Reading the interface of a minibinder against an Rrf2 family regulator

The target is an Rrf2 family transcriptional regulator from a Phycisphaerae bacterium, and the binder is a helical protein of 89 residues. All structures and binding effects here come from computation, not from measurement.

Target sequence: MMVSRNAQLAIASLIELAKSERRMSATEVAEASGLSQPSVAKILSSLRQGSFIVSVPGPGGGFALSREASAISIYEICLFFEMQTAMPDSCAITCGCTEDEPCKIHLALRDVESLRETTLRDITIETLLPA

Starting design: GPRRRRAFSRLAFLLALEMIVEMFRQGASREEQREFARILERLVDADPARRFEYLLELLEIHEEFRSGDSREFRRLRRELRRLARELRR

Computed backbone of the complex, before any changes:
């Protein structure tokens, strides 16, 4: 999967927070998104560690975006949840080619990775908000 | 809005592309590799509306070389045709 399950949950949660005029609890985000509360609670904790959101404890507290929805790209979210794994070799099909003598498949897959990165950088949480 | 719809279509395209690449990775003959690379090259240079058509072409290549399709491929093909029609409206 190009966008991991954790990245998908994170994007859904960030959309709900971006739609809201006030802070939301994990339970409120889960209800608004139709996702399970334990999954949302875990993903919000990760998003807080990554500084995508802030939290305020107590009554009237909850979670909110740390910055504008237009400043949060899908690329940043995907990278954050993939940070613990090495970048995959652009030659997805095992071959004996090198960067000095790349085969047609290697070149094509390198171009696909460039398209992926460009596309994900161009889409922000704001872009995904309903009208 | 149109901007949101285009963003979701672009994300759907990337998801479908990754699935097809992964399935092709599972065992490609030299002929499949050459055809696959040729279509990918055109896909990357194509405008967004035509990219779904190239994904369908990649699926057809896979079917020709594999002599069949899986439930996953049939589901994906159906979704790609739906998305291609939506972009033309």
């Amino acid at each position: 999967m190009m966008v991991s399950r954790n990245a998908q949950l994170a994007i859904a949660s960030l959309i709900e927070l971006a739609k809201s005029e006030r802070r939301m609890s994990a339970t409120e985000v889960a209800e608004a998104s139709g996702l399970s509360q334990p999954s949302v609670a875990k993903i919000l904790s990760s998003l807080r560690q990554g500084s995508f959101i802030v939290s305020v404890p107590g009554p009237g507290g909850g979670f909110a975006l740390s910055r504008e929805a237009s400043a949060i790209s899908i690329y940043e979210i995907c990278l954050f949840f993939e940070m613990q794994t090495a970048m995959p070799d652009s030659c997805a099909i095992t071959c004996g080619c090198t960067e000095d003598e790349p085969c047609k498949i290697h070149l094509a897959l390198r171009d696909v990775e460039s398209l992926r990165e460009t596309t994900l950088r161009d889409i922000t949480i704001e872009t995904l908000l309903p009208a | 809005g149109p901007r949101r719809r285009r963003a979701f279509s672009r994300l759907a395209f990337l998801l479908a592309l990754e699935m097809i690449v992964e399935m092709f990775r599972q065992g490609a003959s030299r002929e499949e590799q050459r055809e696959f690379a040729r279509i990918l090259e055109r896909l990357v240079d194509a405008d967004p509306a035509r990219r779904f058509e190239y994904l369908l072409e990649l699926l057809e290549i896979h079917e020709e070389f594999r002599s069949g399709d899986s439930r996953e491929f049939r589901r994906l093909r159906r979704e790609l045709r739906r998305l291609a029609r939506e972009l033309r409206r």

The binder's first helix lies along the target from L109 to P130, with binder L14 against target R116, T119 and L120, and reaches across to target M1, M2 and I93. Its second helix covers target K104 to V112, and R51 in its third rests on target L115. Each round makes substitutions in the parent sequence, meaning the best design so far.

1. In the variant with R10K, Q33V, A37M and R51W, predicted recognition of the target is far poorer, and the parent stays. In the parent, R10 forms a salt bridge with target D122, Q33 and A37 both lie on target I105, and R51 meets target L115. The variant has no reliably modelled pose, so the cost cannot be assigned to any one substitution.

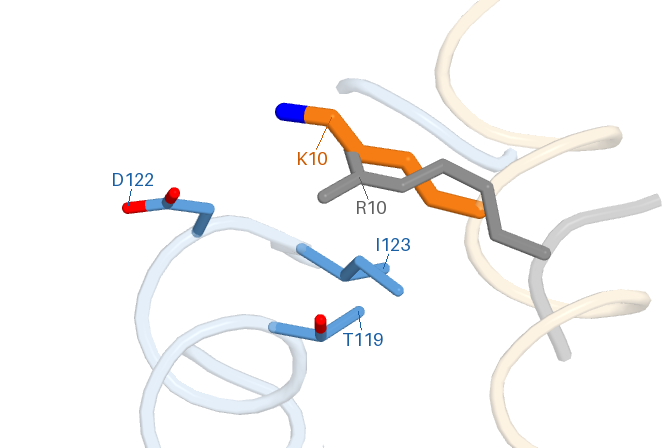
R10K beside target T119, D122 and I123, with the old side chain gray, the new one orange and target residues blue. Dashes in these pictures mark polar contacts in a single prediction; only those that persist from model to model count as bonds in the text.

2. Within the binder, A37L decreases predicted affinity and is set aside. Leucine meets target K104 and I105 just as alanine does, but binder Q33 loses target I93 and binder V44 loses target V112. A plausible reading is that the larger side chain props the second helix away from the surface.

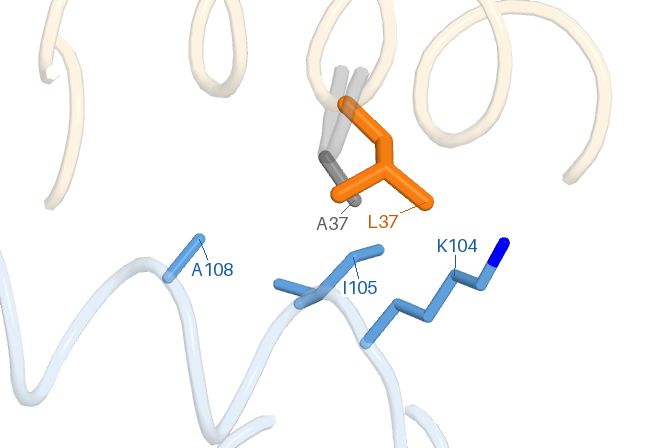
A37L with target K104, I105 and A108.

3. After L14K, the binder is expected to show a large loss in affinity relative to the parent, which is retained. Leucine nestles against target R116, T119 and L120, whereas the lysine variant finds no convincing placement. Bringing a positive charge into a partly nonpolar site, next to an arginine, is probably costly.

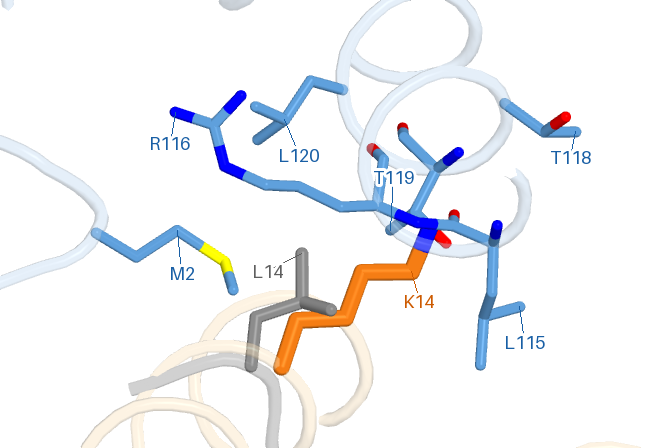
L14K, laid onto the parent's pose, with target M2, L115, R116, T118, T119 and L120.

4. If A7Q, F8V, L11A and R25I go in together, the parent is predicted to remain much the better binder, so it stands. Binder A7, F8 and L11 cover target I123 and L128, while R25 reaches target I93. The variant's pose is uncertain. Shrinking F8 and L11 plausibly strips away hydrophobic packing, although the other substitutions may contribute.

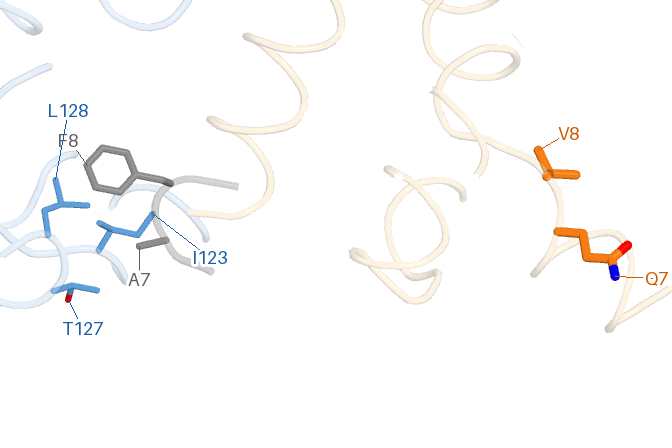
A7Q and F8V, laid onto the parent's pose, with target I123, T127 and L128.

5. In the F8Y variant, modelled recognition is essentially intact, and the parent keeps its place. Tyrosine preserves the packing on target L128 and adds a hydrogen bond to its backbone, while binder F24 replaces Q33 against target I105. A new hydrogen bond need not pay, since polar groups give up bonds with water to form it.

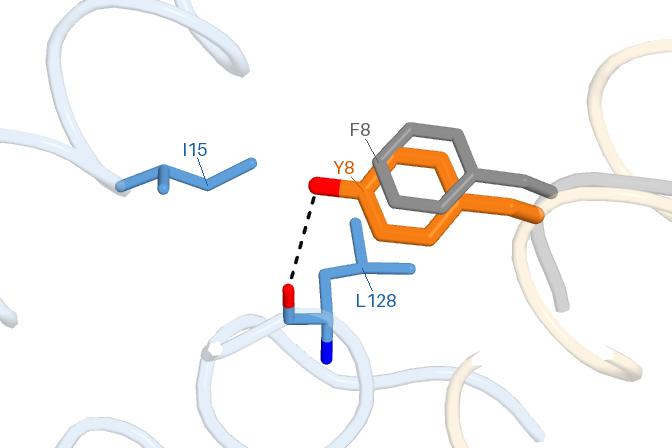
F8Y with target I15 and L128.

6. Together, R4V and R10L sharply decrease predicted affinity, and neither is kept. In the parent, R4 hydrogen-bonds to the backbone of target L128 and lies along L128 to P130, while R10 pairs with target D122. Nonpolar side chains cannot supply these polar interactions, but with no dependable pose for the variant, we cannot tell which loss matters.

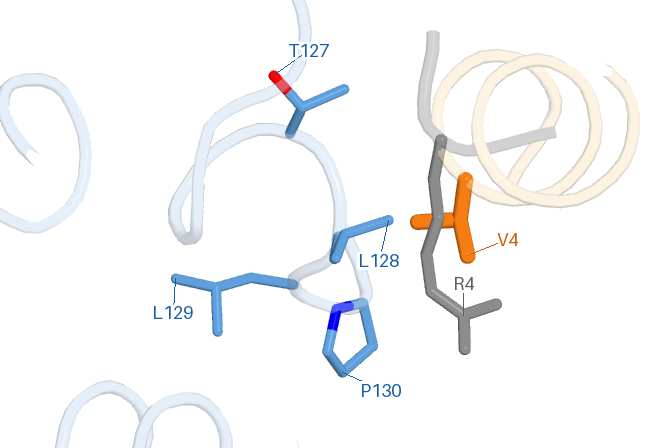
R4V with target T127, L128, L129 and P130.

7. After L15Y, the binder shows a predicted gain in affinity, and the variant becomes the parent sequence. Leucine here has no stable contact with the target, and tyrosine only grazes target M2. Binder Q33 meanwhile lets go of target I93 and I105. These contacts do not explain the improvement.

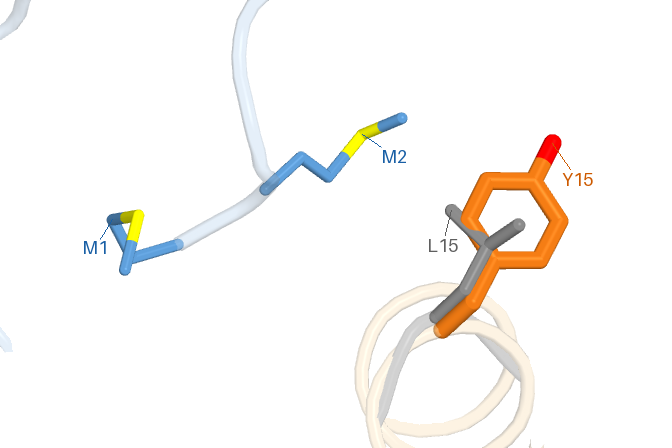
L15Y with target M1 and M2.

8. With L14I and L17V, the parent is expected to be by far the better binder, and it carries on. L14 lies on target R116, T119 and L120, and L17 on target V112; the variant cannot be placed with confidence. Both replacements branch at the beta carbon, which suits helices less well and changes their reach. Hydrophobicity alone appears insufficient for this pair of positions.

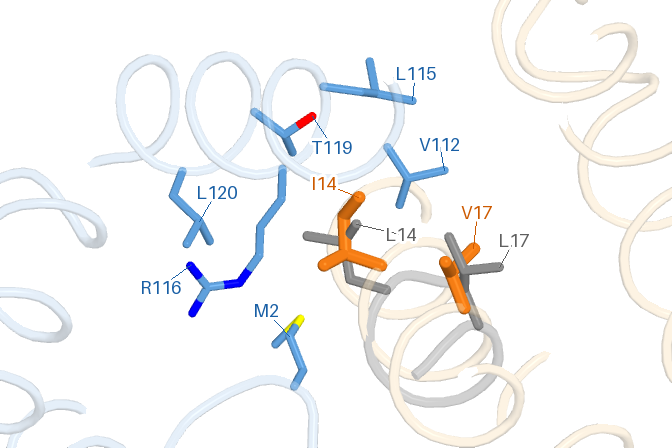
L14I and L17V with target M2, V112, L115, R116, T119 and L120.

9. In the R34D variant, predicted recognition is better, so D34 is carried forward. Neither side chain at this second-helix position makes steady contact with the target, although binder E18 gains a hydrogen bond to the backbone of target M2. The effect may be indirect, perhaps through reducing the positive charge of an arginine-rich binder.

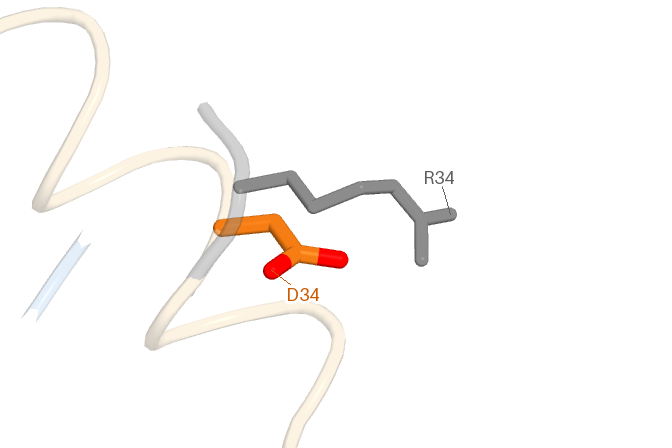
R34D, with no target residue close enough to be drawn.

10. The combination R4Y, R25G, R51V and R89E greatly decreases computed affinity and is dropped. It replaces the arginines that meet target L128 to P130 (R4), skim the loop around target A92 (R25) and rest on target L115 (R51); R89 has no lasting contact. No trustworthy pose emerges. As in round 6, R4 is lost, which is suggestive, but it is again changed in company.

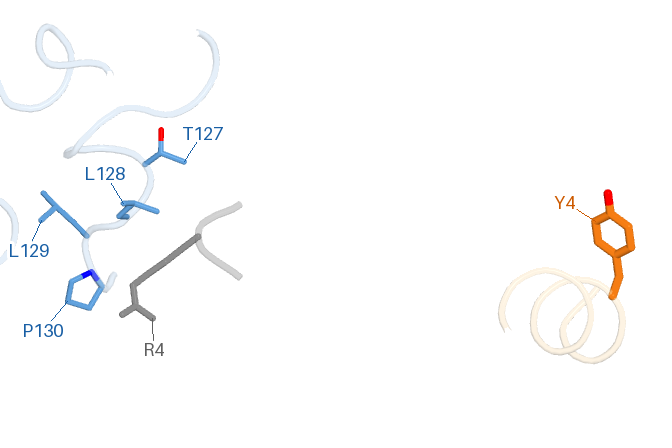
R4Y, laid onto the parent's pose, with target T127, L128, L129 and P130.

11. After L14F, predicted affinity is about level with the parent's, and the parent is unchanged. The ring keeps target R116 and T119 and trades L120 for L115. Binder R3, Y15 and L40 pick up target T127, V3 and L109, respectively, while binder L17 leaves target V112 and the R10 salt bridge disappears. The site seems to accept an aromatic ring, with gains and losses roughly cancelling.

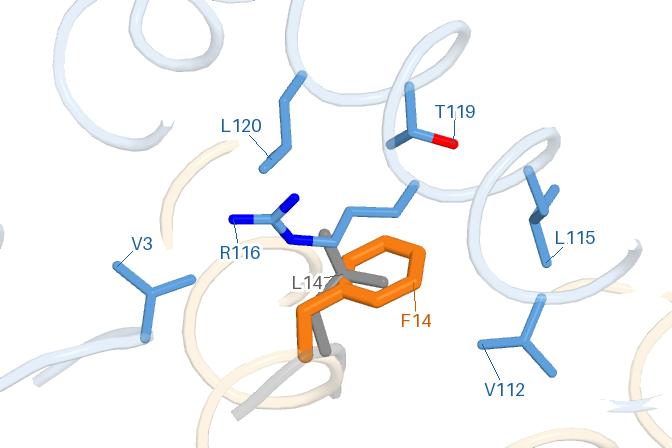
L14F with target V3, V112, L115, R116, T119 and L120.

12. With E18G and V21L, the parent is predicted to be outperformed, and both substitutions are adopted. Glycine only brushes target M1 and M2, giving up the glutamate's packing there, its hydrogen bond to M2 and its salt bridge with target R116. It also removes a negative charge close to target E113. L21 keeps target L109 and reaches M1, and binder F24 and R25 settle on target I93 and A92, though L17 loses target V112. Relieved repulsion and added packing may both help; their shares cannot be separated.

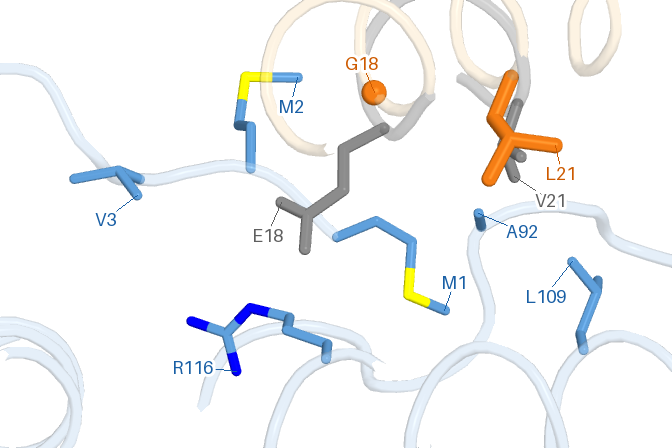
E18G and V21L with target M1, M2, V3, A92, L109 and R116.

13. In the variant with L14F, Y15I, L56I and L87A, modelled recognition is better, and it becomes the new parent. F14 keeps the leucine's partners and adds target M2 and L115. I15 packs against target V3 and Q8, where tyrosine only skims Q8. Binder L11 shifts from target I123 and L128 to V3 and I11, and the R10 salt bridge is lost. Positions 56 and 87 stay clear of the target. Since L14F alone is neutral in round 11, the gain presumably depends on its companions or the changed parent.

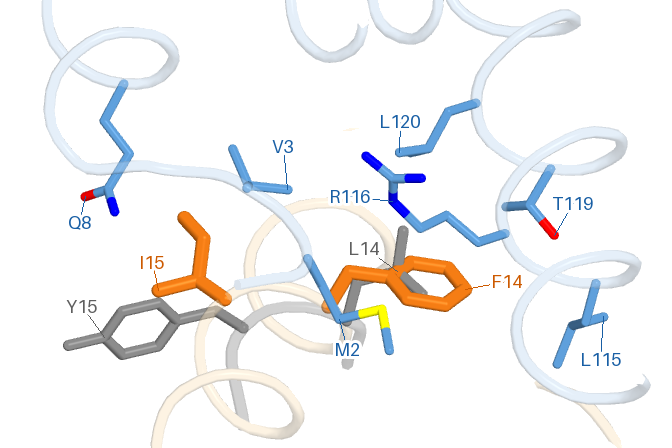
L14F and Y15I with target M2, V3, Q8, L115, R116, T119 and L120.

14. Within the binder, R10Y and F14R decrease predicted affinity greatly, so the parent holds. Y10 extends from target T119 to R116 and L120, and both new residues hydrogen-bond to the backbone of R116. However, R14 gives up target M2, L115, T119 and L120, while binder L40 and R51 lose target V112 and L115. In light of L14K, the charge at position 14 is the likelier cause, though this round does not isolate it.

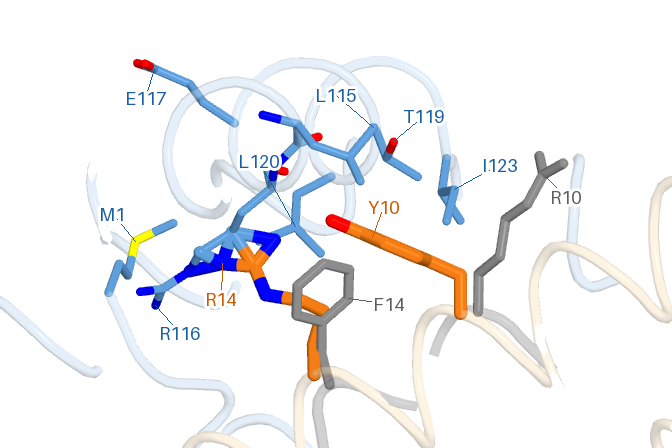
F14R and R10Y with target M1, L115, R116, E117, T119, L120 and I123.

15. After R10A, the binder is expected to show near parity with the parent, which remains in place. Arginine, now without its salt bridge, lies on target T119, whereas alanine makes only glancing contact with T119 and I123. The long side chain evidently contributes little in this parent.

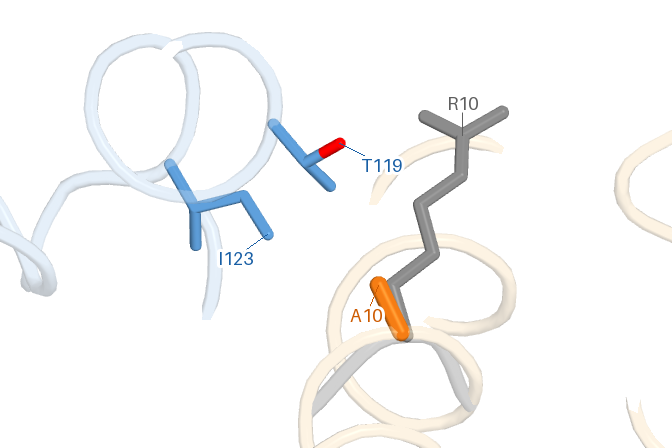
R10A with target T119 and I123.

16. With R10Q, the parent is predicted to be roughly matched, and it is retained. Glutamine rests on target T119 as arginine does, without the charge. Taken with R10A, this suggests that position 10 needs neither charge nor length here.

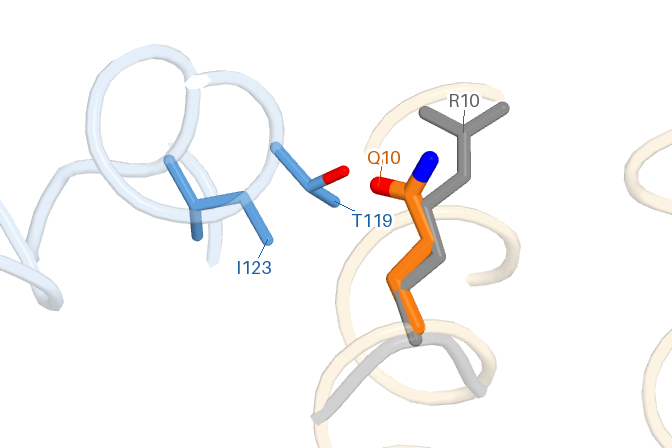
R10Q with target T119 and I123.

The best design overall comes from round 13 and carries L14F, L15I, E18G, V21L, R34D, L56I and L87A. It has a confidently modelled interface and is predicted to bind far better than the starting design.

Final design: GPRRRRAFSRLAFFIALGMILEMFRQGASREEQDEFARILERLVDADPARRFEYLIELLEIHEEFRSGDSREFRRLRRELRRLAREARR

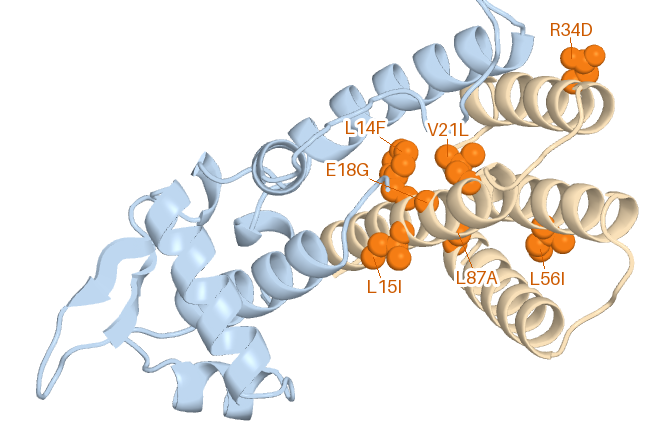
The whole final complex, with the target pale blue, the binder pale orange and side chains that differ from the start as orange spheres.

What does this target want? The predictions favor hydrophobic packing along the binder's first helix. Position 14 suits leucine or phenylalanine against target R116, T119 and L120. Beside it, binder L11 and I15 cover target V3 and its neighbours, and L21, introduced together with a glycine at 18, meets target L109. Position 8 accepts phenylalanine or tyrosine on target L128. Binder R4, bonded to the backbone of that residue, is worth keeping, although it is never tested alone.

On the second helix, the predictions favor alanine over leucine at 37, against target K104 and I105, and aspartate over arginine at 34, outside the interface. Binder L40 and V44 cover target V112 and are never varied. Position 10 tolerates arginine, glutamine or alanine in the best design. The predictions argue against positive charge at 14, extra bulk at 37 and beta-branched residues at both 14 and 17, and they give no reason to trade hydrophobic packing for extra hydrogen bonds.